Nanobody substitutions against a bacterial FCP1 homology domain-containing protein

The target, a bacterial FCP1 homology domain-containing protein: MTTLRMSTLPKTWVLDVDGTIVVHNGHLRPVGDELLPGVKEFFASLPPQDVVVLLTARKKEIGPRLEAFLTDHHIRFDTILYGMPAGERILVNDCKPSGLPTAFAINKKRDEPLSIHVVRDETL

The starting binder, a 116-residue nanobody: QLQLVESGGGLVQAGGSMRLSCAASGSILGYIVGWHRQAPGKQRELVAAITNEVTYYDDSVKGRFTISRDNTKNTVYLQMNSLKVEDTAVYYCARRQGRLQPVDYWGQGTQVTVSS

In silico complex, binder last:
């Protein structure tokens, strides 16, 4: 379980697809994609004002199958960026004037359950 | 095509209460469902929204309005308490895939009129 202590302001979630939300390369399996454990619970916990951006190396041409799968499993997203290169994904954001961090990165193990708990702290 | 049907609007005195219902003809699971309102001469504005069990409220209605849902009936409710004259508007139910996505279905609206 990863626990993040954050402000109460709406969040921008940037999530990987393969190995994070769905079984890695599940679209290449005969049975197709499958949600990983904890994914439904995580998405159910997201407030309406949070934005969800998905990043995937999958090409845009096969995107409609992924989007249909996510919709059928009640996984919401605002946009999916297809064709992402294979290398690192780097987030750079400015801190609050107080020094409060505003950029977080999590290296989740491939195909393990998605388990992130956000504690909203109104003092931050 | 999904249909959203609002009901429960009408005339109420300031300080009063009213409950709006939004019945969906199909599943709303995994979507953001919101109540928007449009007062005469003003832009349509989001009042409250719900995903599963997590809610959002505009500051103008916090503590007075409560949004909720009944998944067995595919229905979203807006309980409005301590109503003010400035709450007078047509209230619309809306569904969208995500915070930044356009509304994909609107209801036809229900009038709420708060008299002093």

The site is mostly loop. On the target, it takes in Ala44 to Gln49, the strand residue Val51, and His74, Arg76 and Asp78. The binder's CDR1 loop lies by His74, Arg76 and Pro48, CDR2 covers Ala44 to Gln49, and CDR3 meets Gln49, Val51 and Asp78. Numbering is sequential along each chain and follows no antibody scheme.

Every structure and every change in binding here is a computed prediction, unconfirmed by experiment. Each round makes one substitution in the template, meaning the best binder so far.

1. Binder Arg99 in CDR3 rests against target Gln49 and Val51, and its backbone hydrogen-bonds to Asp78. Is p.Arg99Thr favourable or unfavourable for binding? It is predicted to be unfavourable, so Arg99 stays. Threonine keeps those contacts and adds hydrogen bonds to the target backbone at Pro48 and Asp50, so the contacts alone do not explain the loss.

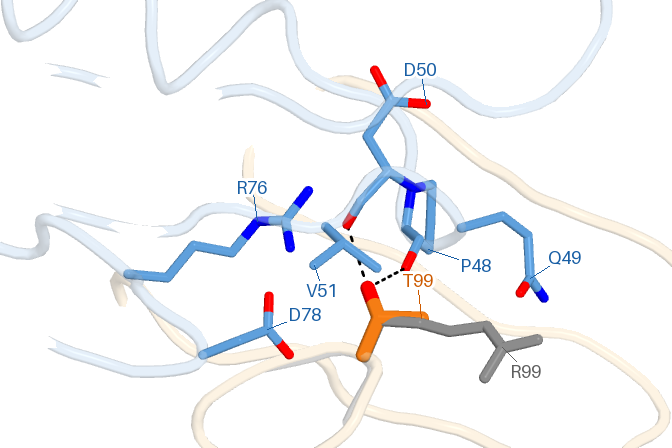
Binder p.Arg99Thr, with the old side chain in gray, the new in orange, and target residues including Pro48, Gln49, Asp50, Val51 and Asp78 in blue. Each close-up shows one of several predicted models, with close polar atoms joined by dashes; the text follows the consensus of the predictions, so the two can differ.

2. Binder Val54 in CDR2 lies along target Ser45, Leu46, Pro47 and Pro48. Should we worry that p.Val54Lys might harm binding? Yes, binding is predicted to worsen, and the template stands. Lysine touches the first three but not Pro48. Its charge may be poorly suited to this uncharged stretch.

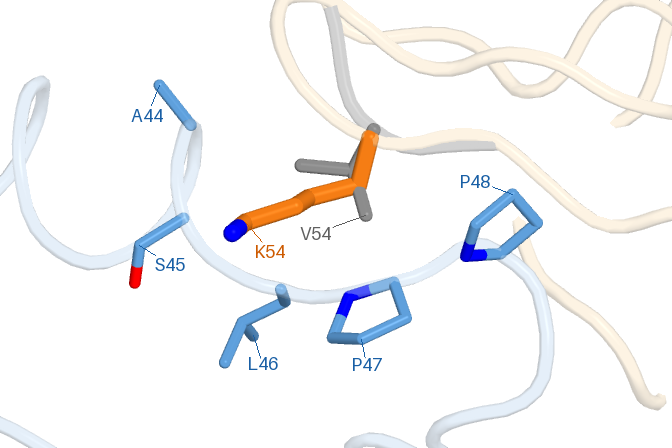
Binder p.Val54Lys beside target Ala44 to Pro48.

3. Binder Gly30 in CDR1 only grazes target His74 and Arg76. What happens to binding with p.Gly30Ser? It probably deteriorates, so Gly30 stays. Serine leans on His74, but neighbouring binder Leu29 loses its backbone hydrogen bond to that histidine. Glycine may permit a loop shape that this bond needs.

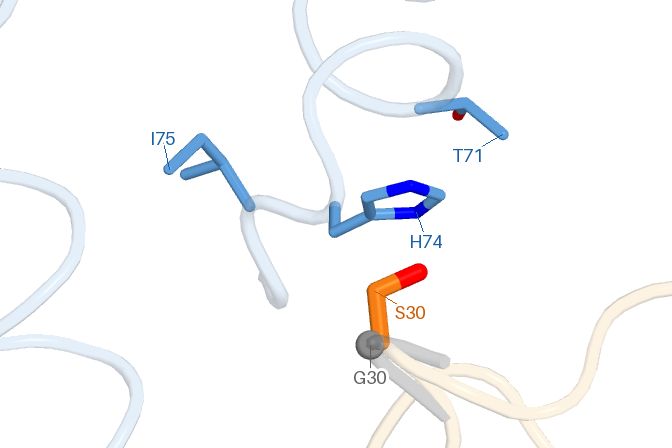
Binder p.Gly30Ser with target Thr71, His74 and Ile75.

4. Binder Leu100 in CDR3 sits against target Val51 and Asp78, with a backbone hydrogen bond to the latter. Does p.Leu100Asp favour or disfavour binding? The prediction is strongly unfavourable, and the substitution is dropped. The variant cannot be placed reliably on the target. Aspartate plausibly gives up nonpolar contact with Val51 while repelling Asp78.

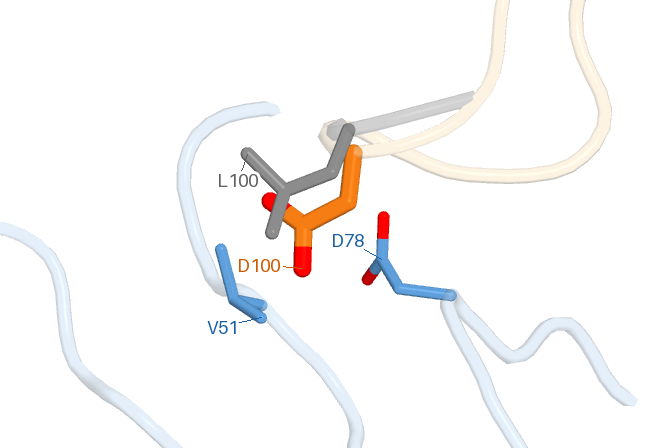
Binder p.Leu100Asp, laid onto the template's pose, with target Val51 and Asp78.

5. Binder Tyr56 in CDR2 lies against target Pro48 and Gln49. Is p.Tyr56Thr cause for concern? Yes, weaker binding is expected, so Tyr56 remains. Threonine touches the same residues, but a small branched side chain may cover them less well than a flat ring.

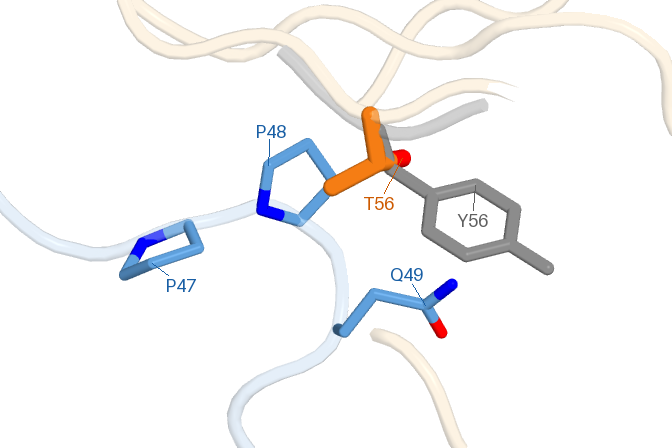
Binder p.Tyr56Thr near target Pro47, Pro48 and Gln49.

6. Binder Gly98 in CDR3 brushes target Arg76, Phe77 and Asp78. How does binding respond to p.Gly98Lys? It probably deteriorates sharply, and the template is unchanged. No dependable model of the complex emerges. There may be too little room for lysine, whose charge could also repel Arg76.

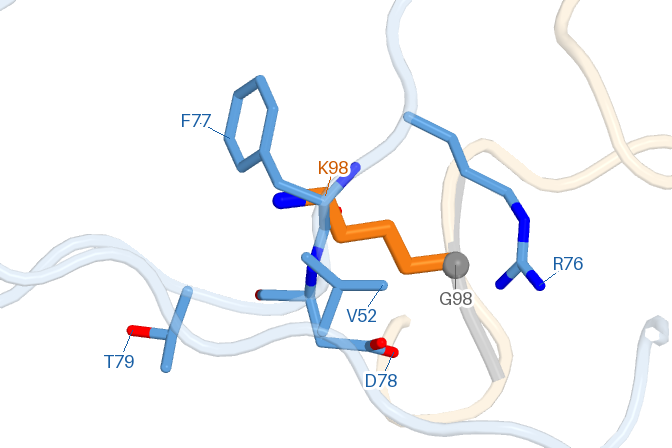
Binder p.Gly98Lys, laid onto the template's pose, with target Arg76 to Thr79.

7. Binder Asn52 in CDR2 touches Ala44 in a target helix. Is p.Asn52Phe favourable or unfavourable? It is predicted to be favourable, and Phe52 enters the template. The partner is still Ala44, whose methyl group probably suits a nonpolar ring better than a polar amide.

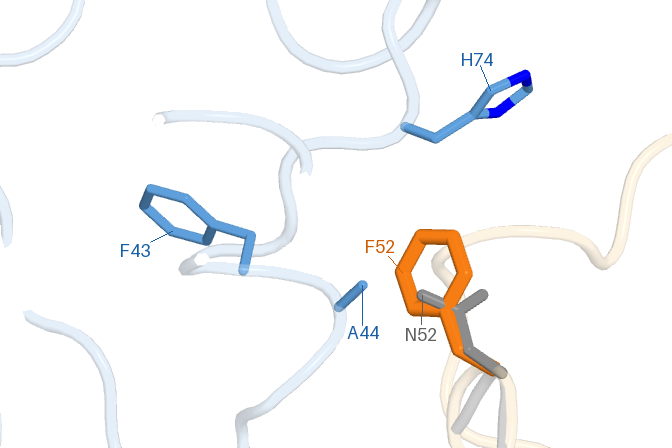
Binder p.Asn52Phe with target Phe43, Ala44 and His74.

8. Binder Tyr56 still covers target Pro48 and Gln49. Should we worry about p.Tyr56Phe? No, predicted binding is about the same, and the template keeps tyrosine. Phenylalanine holds both contacts, which suggests that the hydroxyl contributes little.

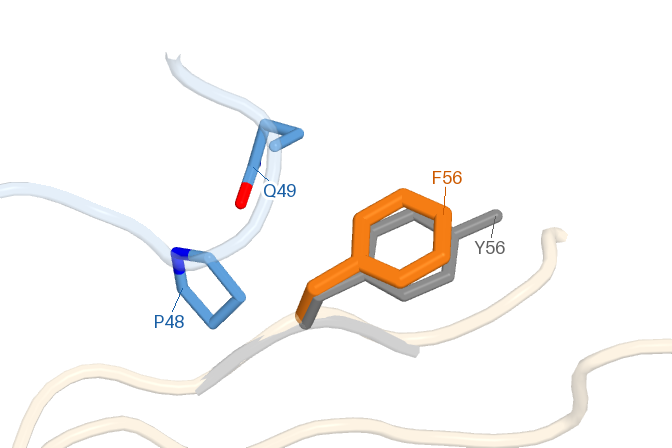
Binder p.Tyr56Phe beside target Pro48 and Gln49.

9. What happens when p.Tyr56Ile replaces that same binder ring over target Pro48 and Gln49? Binding is expected to fall steeply, so Tyr56 stays. Isoleucine also reaches both residues, so a nonpolar contact seems insufficient. Together, the substitutions here suggest a need for an aromatic face, a common partner for proline, though the contacts leave the size of this drop unexplained.

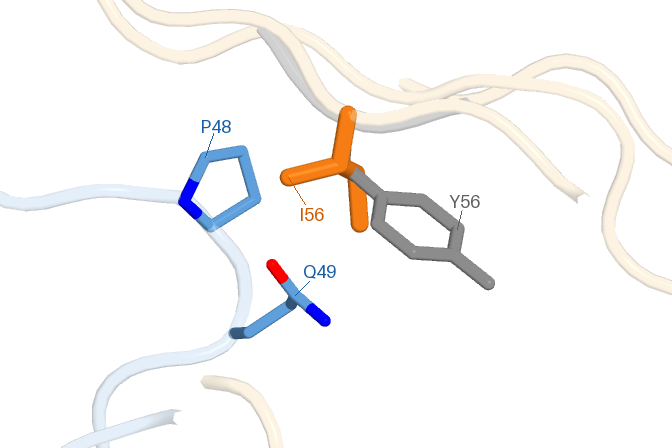
Binder p.Tyr56Ile beside target Pro48 and Gln49.

10. Binder Gln101 in CDR3 touches target Asp78 and hydrogen-bonds to its backbone. Does p.Gln101Arg help or hinder binding? It is predicted to help, and Arg101 joins Phe52 in the template. Arginine bonds to the backbone of target Phe77 instead and rests against both Phe77 and Asp78. Its longer reach and its positive charge near the aspartate may both contribute.

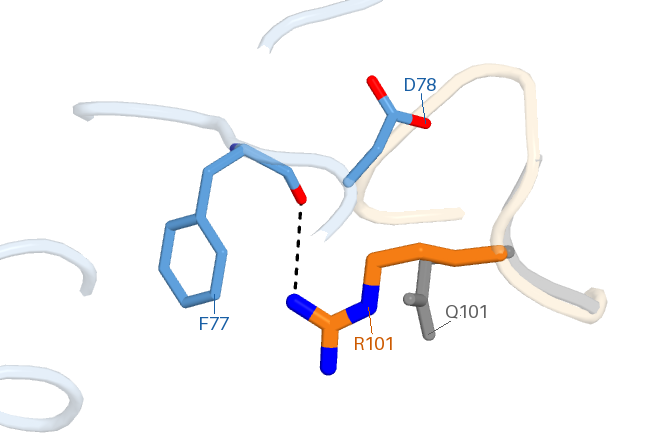
Binder p.Gln101Arg with target Phe77 and Asp78.

11. Binder Gly30 makes only glancing contact with target His74 and Arg76. Is p.Gly30Tyr a risk to binding? Yes, modelled binding worsens, and glycine is retained. Tyrosine meets His74, while binder Leu29 loses both its packing and its backbone hydrogen bond there. The ring appears to displace a more useful neighbour.

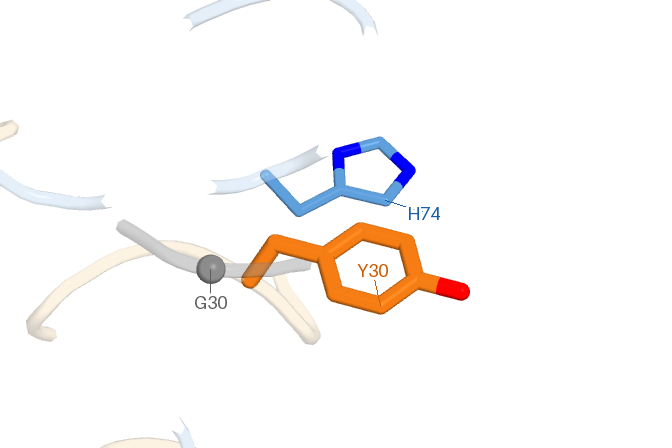
Binder p.Gly30Tyr next to target His74.

12. Binder Ile32 in CDR1 nestles against target Pro48 and Arg76. What becomes of binding with p.Ile32Glu? It probably deteriorates severely, so Ile32 stays. The variant's placement is too uncertain to assign contacts. Glutamate could in principle pair with Arg76, but burying a charge beside Pro48 likely costs more.

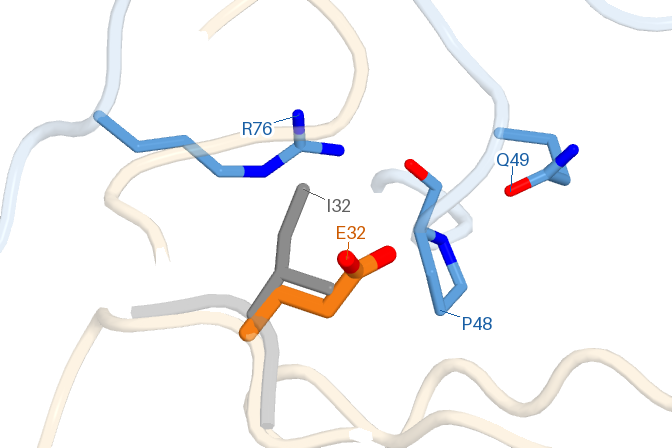
Binder p.Ile32Glu, laid onto the template's pose, with target Pro48, Gln49 and Arg76.

13. Is p.Gly30Glu favourable or unfavourable where the binder's glycine skims target His74 and Arg76? The prediction is unfavourable, and the template stands. Glutamate touches His74 and hydrogen-bonds to it, but binder Leu29 again loses both its interactions there. The new bond apparently does not repay that loss.

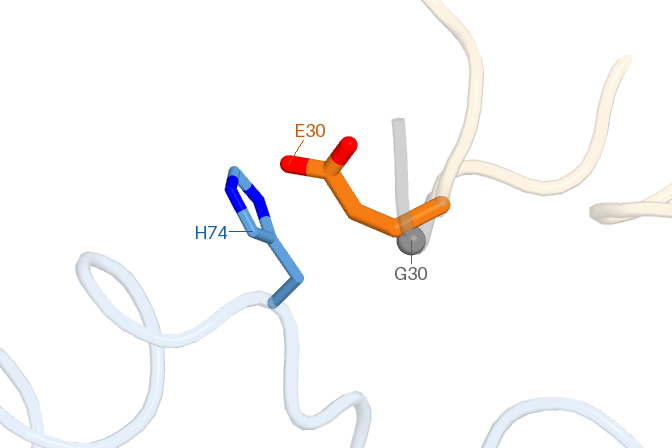
Binder p.Gly30Glu next to target His74.

14. Binder Arg99 still touches target Gln49 and Val51 and bonds through its backbone to Asp78; in this template it also hydrogen-bonds to the Gln49 backbone. Should p.Arg99Gly worry us? Yes, binding is predicted to be far weaker, so arginine stays. Only the bond to Asp78 survives at this position, although binder Thr51 gains contact with target Arg76. Losing the side chain probably uncovers Gln49 and Val51 and loosens CDR3.

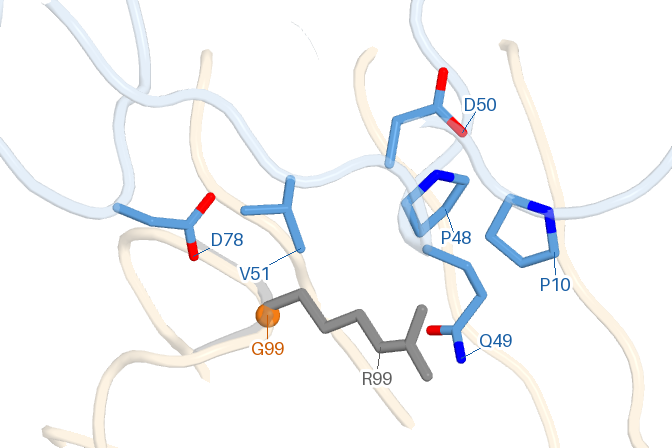
Binder p.Arg99Gly with target Pro10, Pro48 to Val51, and Asp78.

15. Binder Thr51 in CDR2 touches target Pro48 and hydrogen-bonds to the Leu46 backbone. What happens with p.Thr51Ser? Binding probably improves, and Ser51 enters the template. Serine keeps the Pro48 contact but loses the hydrogen bond, so the contacts do not account for the gain. Removing a methyl group may ease crowding.

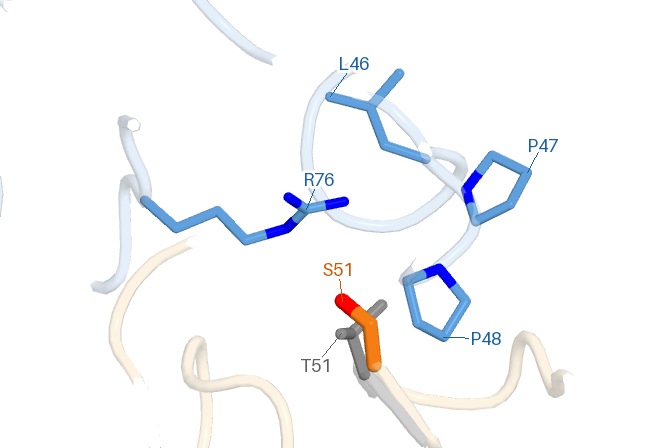
Binder p.Thr51Ser with target Leu46, Pro47, Pro48 and Arg76.

16. Binder Val54 spans target Ser45 to Pro48. Is p.Val54Met favourable or unfavourable? Neither; it is predicted to be neutral, and valine stays. Like lysine, methionine touches Ser45, Leu46 and Pro47 but not Pro48. Lysine's penalty therefore seems more likely to come from its charge than from that missing contact.

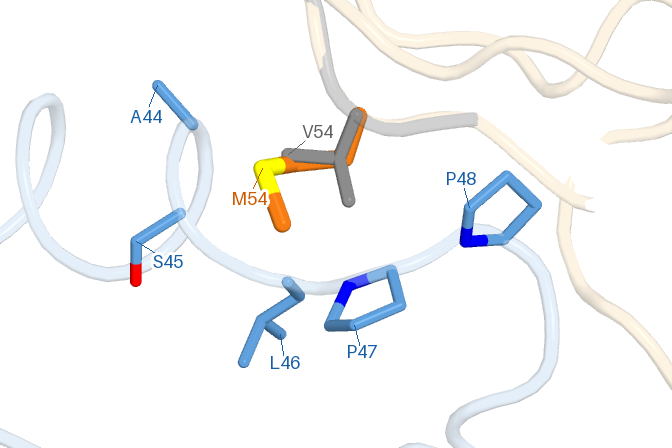
Binder p.Val54Met beside target Ala44 to Pro48.

The best design carries p.Thr51Ser, p.Asn52Phe and p.Gln101Arg and is predicted to bind far better than the start. In its confidently modelled interface, binder Phe52 touches target Phe43 as well as Ala44, and binder Gln97 hydrogen-bonds to target Thr71. Binder Arg101 keeps its bond to the target's Phe77 backbone but packs only against Asp78.

Its sequence: QLQLVESGGGLVQAGGSMRLSCAASGSILGYIVGWHRQAPGKQRELVAAISFEVTYYDDSVKGRFTISRDNTKNTVYLQMNSLKVEDTAVYYCARRQGRLRPVDYWGQGTQVTVSS

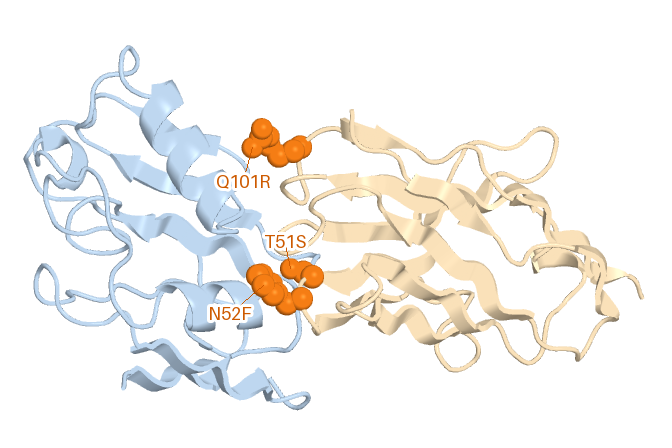
The whole final complex, with the target in pale blue, the binder in pale orange, and side chains that differ from the start as orange spheres.

The predictions favour a binder that surrounds target Pro48 with uncharged side chains: nonpolar Ile32, small Ser51 and an aromatic ring at binder position 56. Nearby, they favour phenylalanine at 52 against the target helix, and valine or methionine at 54. In CDR3, they favour long Arg99 and nonpolar Leu100, both touching target Val51 and bonding through their backbones to Asp78, with positive Arg101 alongside.

They argue against the charges tried at binder positions 32, 54 and 100, against threonine or isoleucine at 56, and against shortening Arg99. Glycine looks best kept at 98, where only lysine is tested, and at 30, where every replacement tried costs binder Leu29 its hydrogen bond to target His74. An added hydrogen bond alone is no assurance of better predicted binding at this site.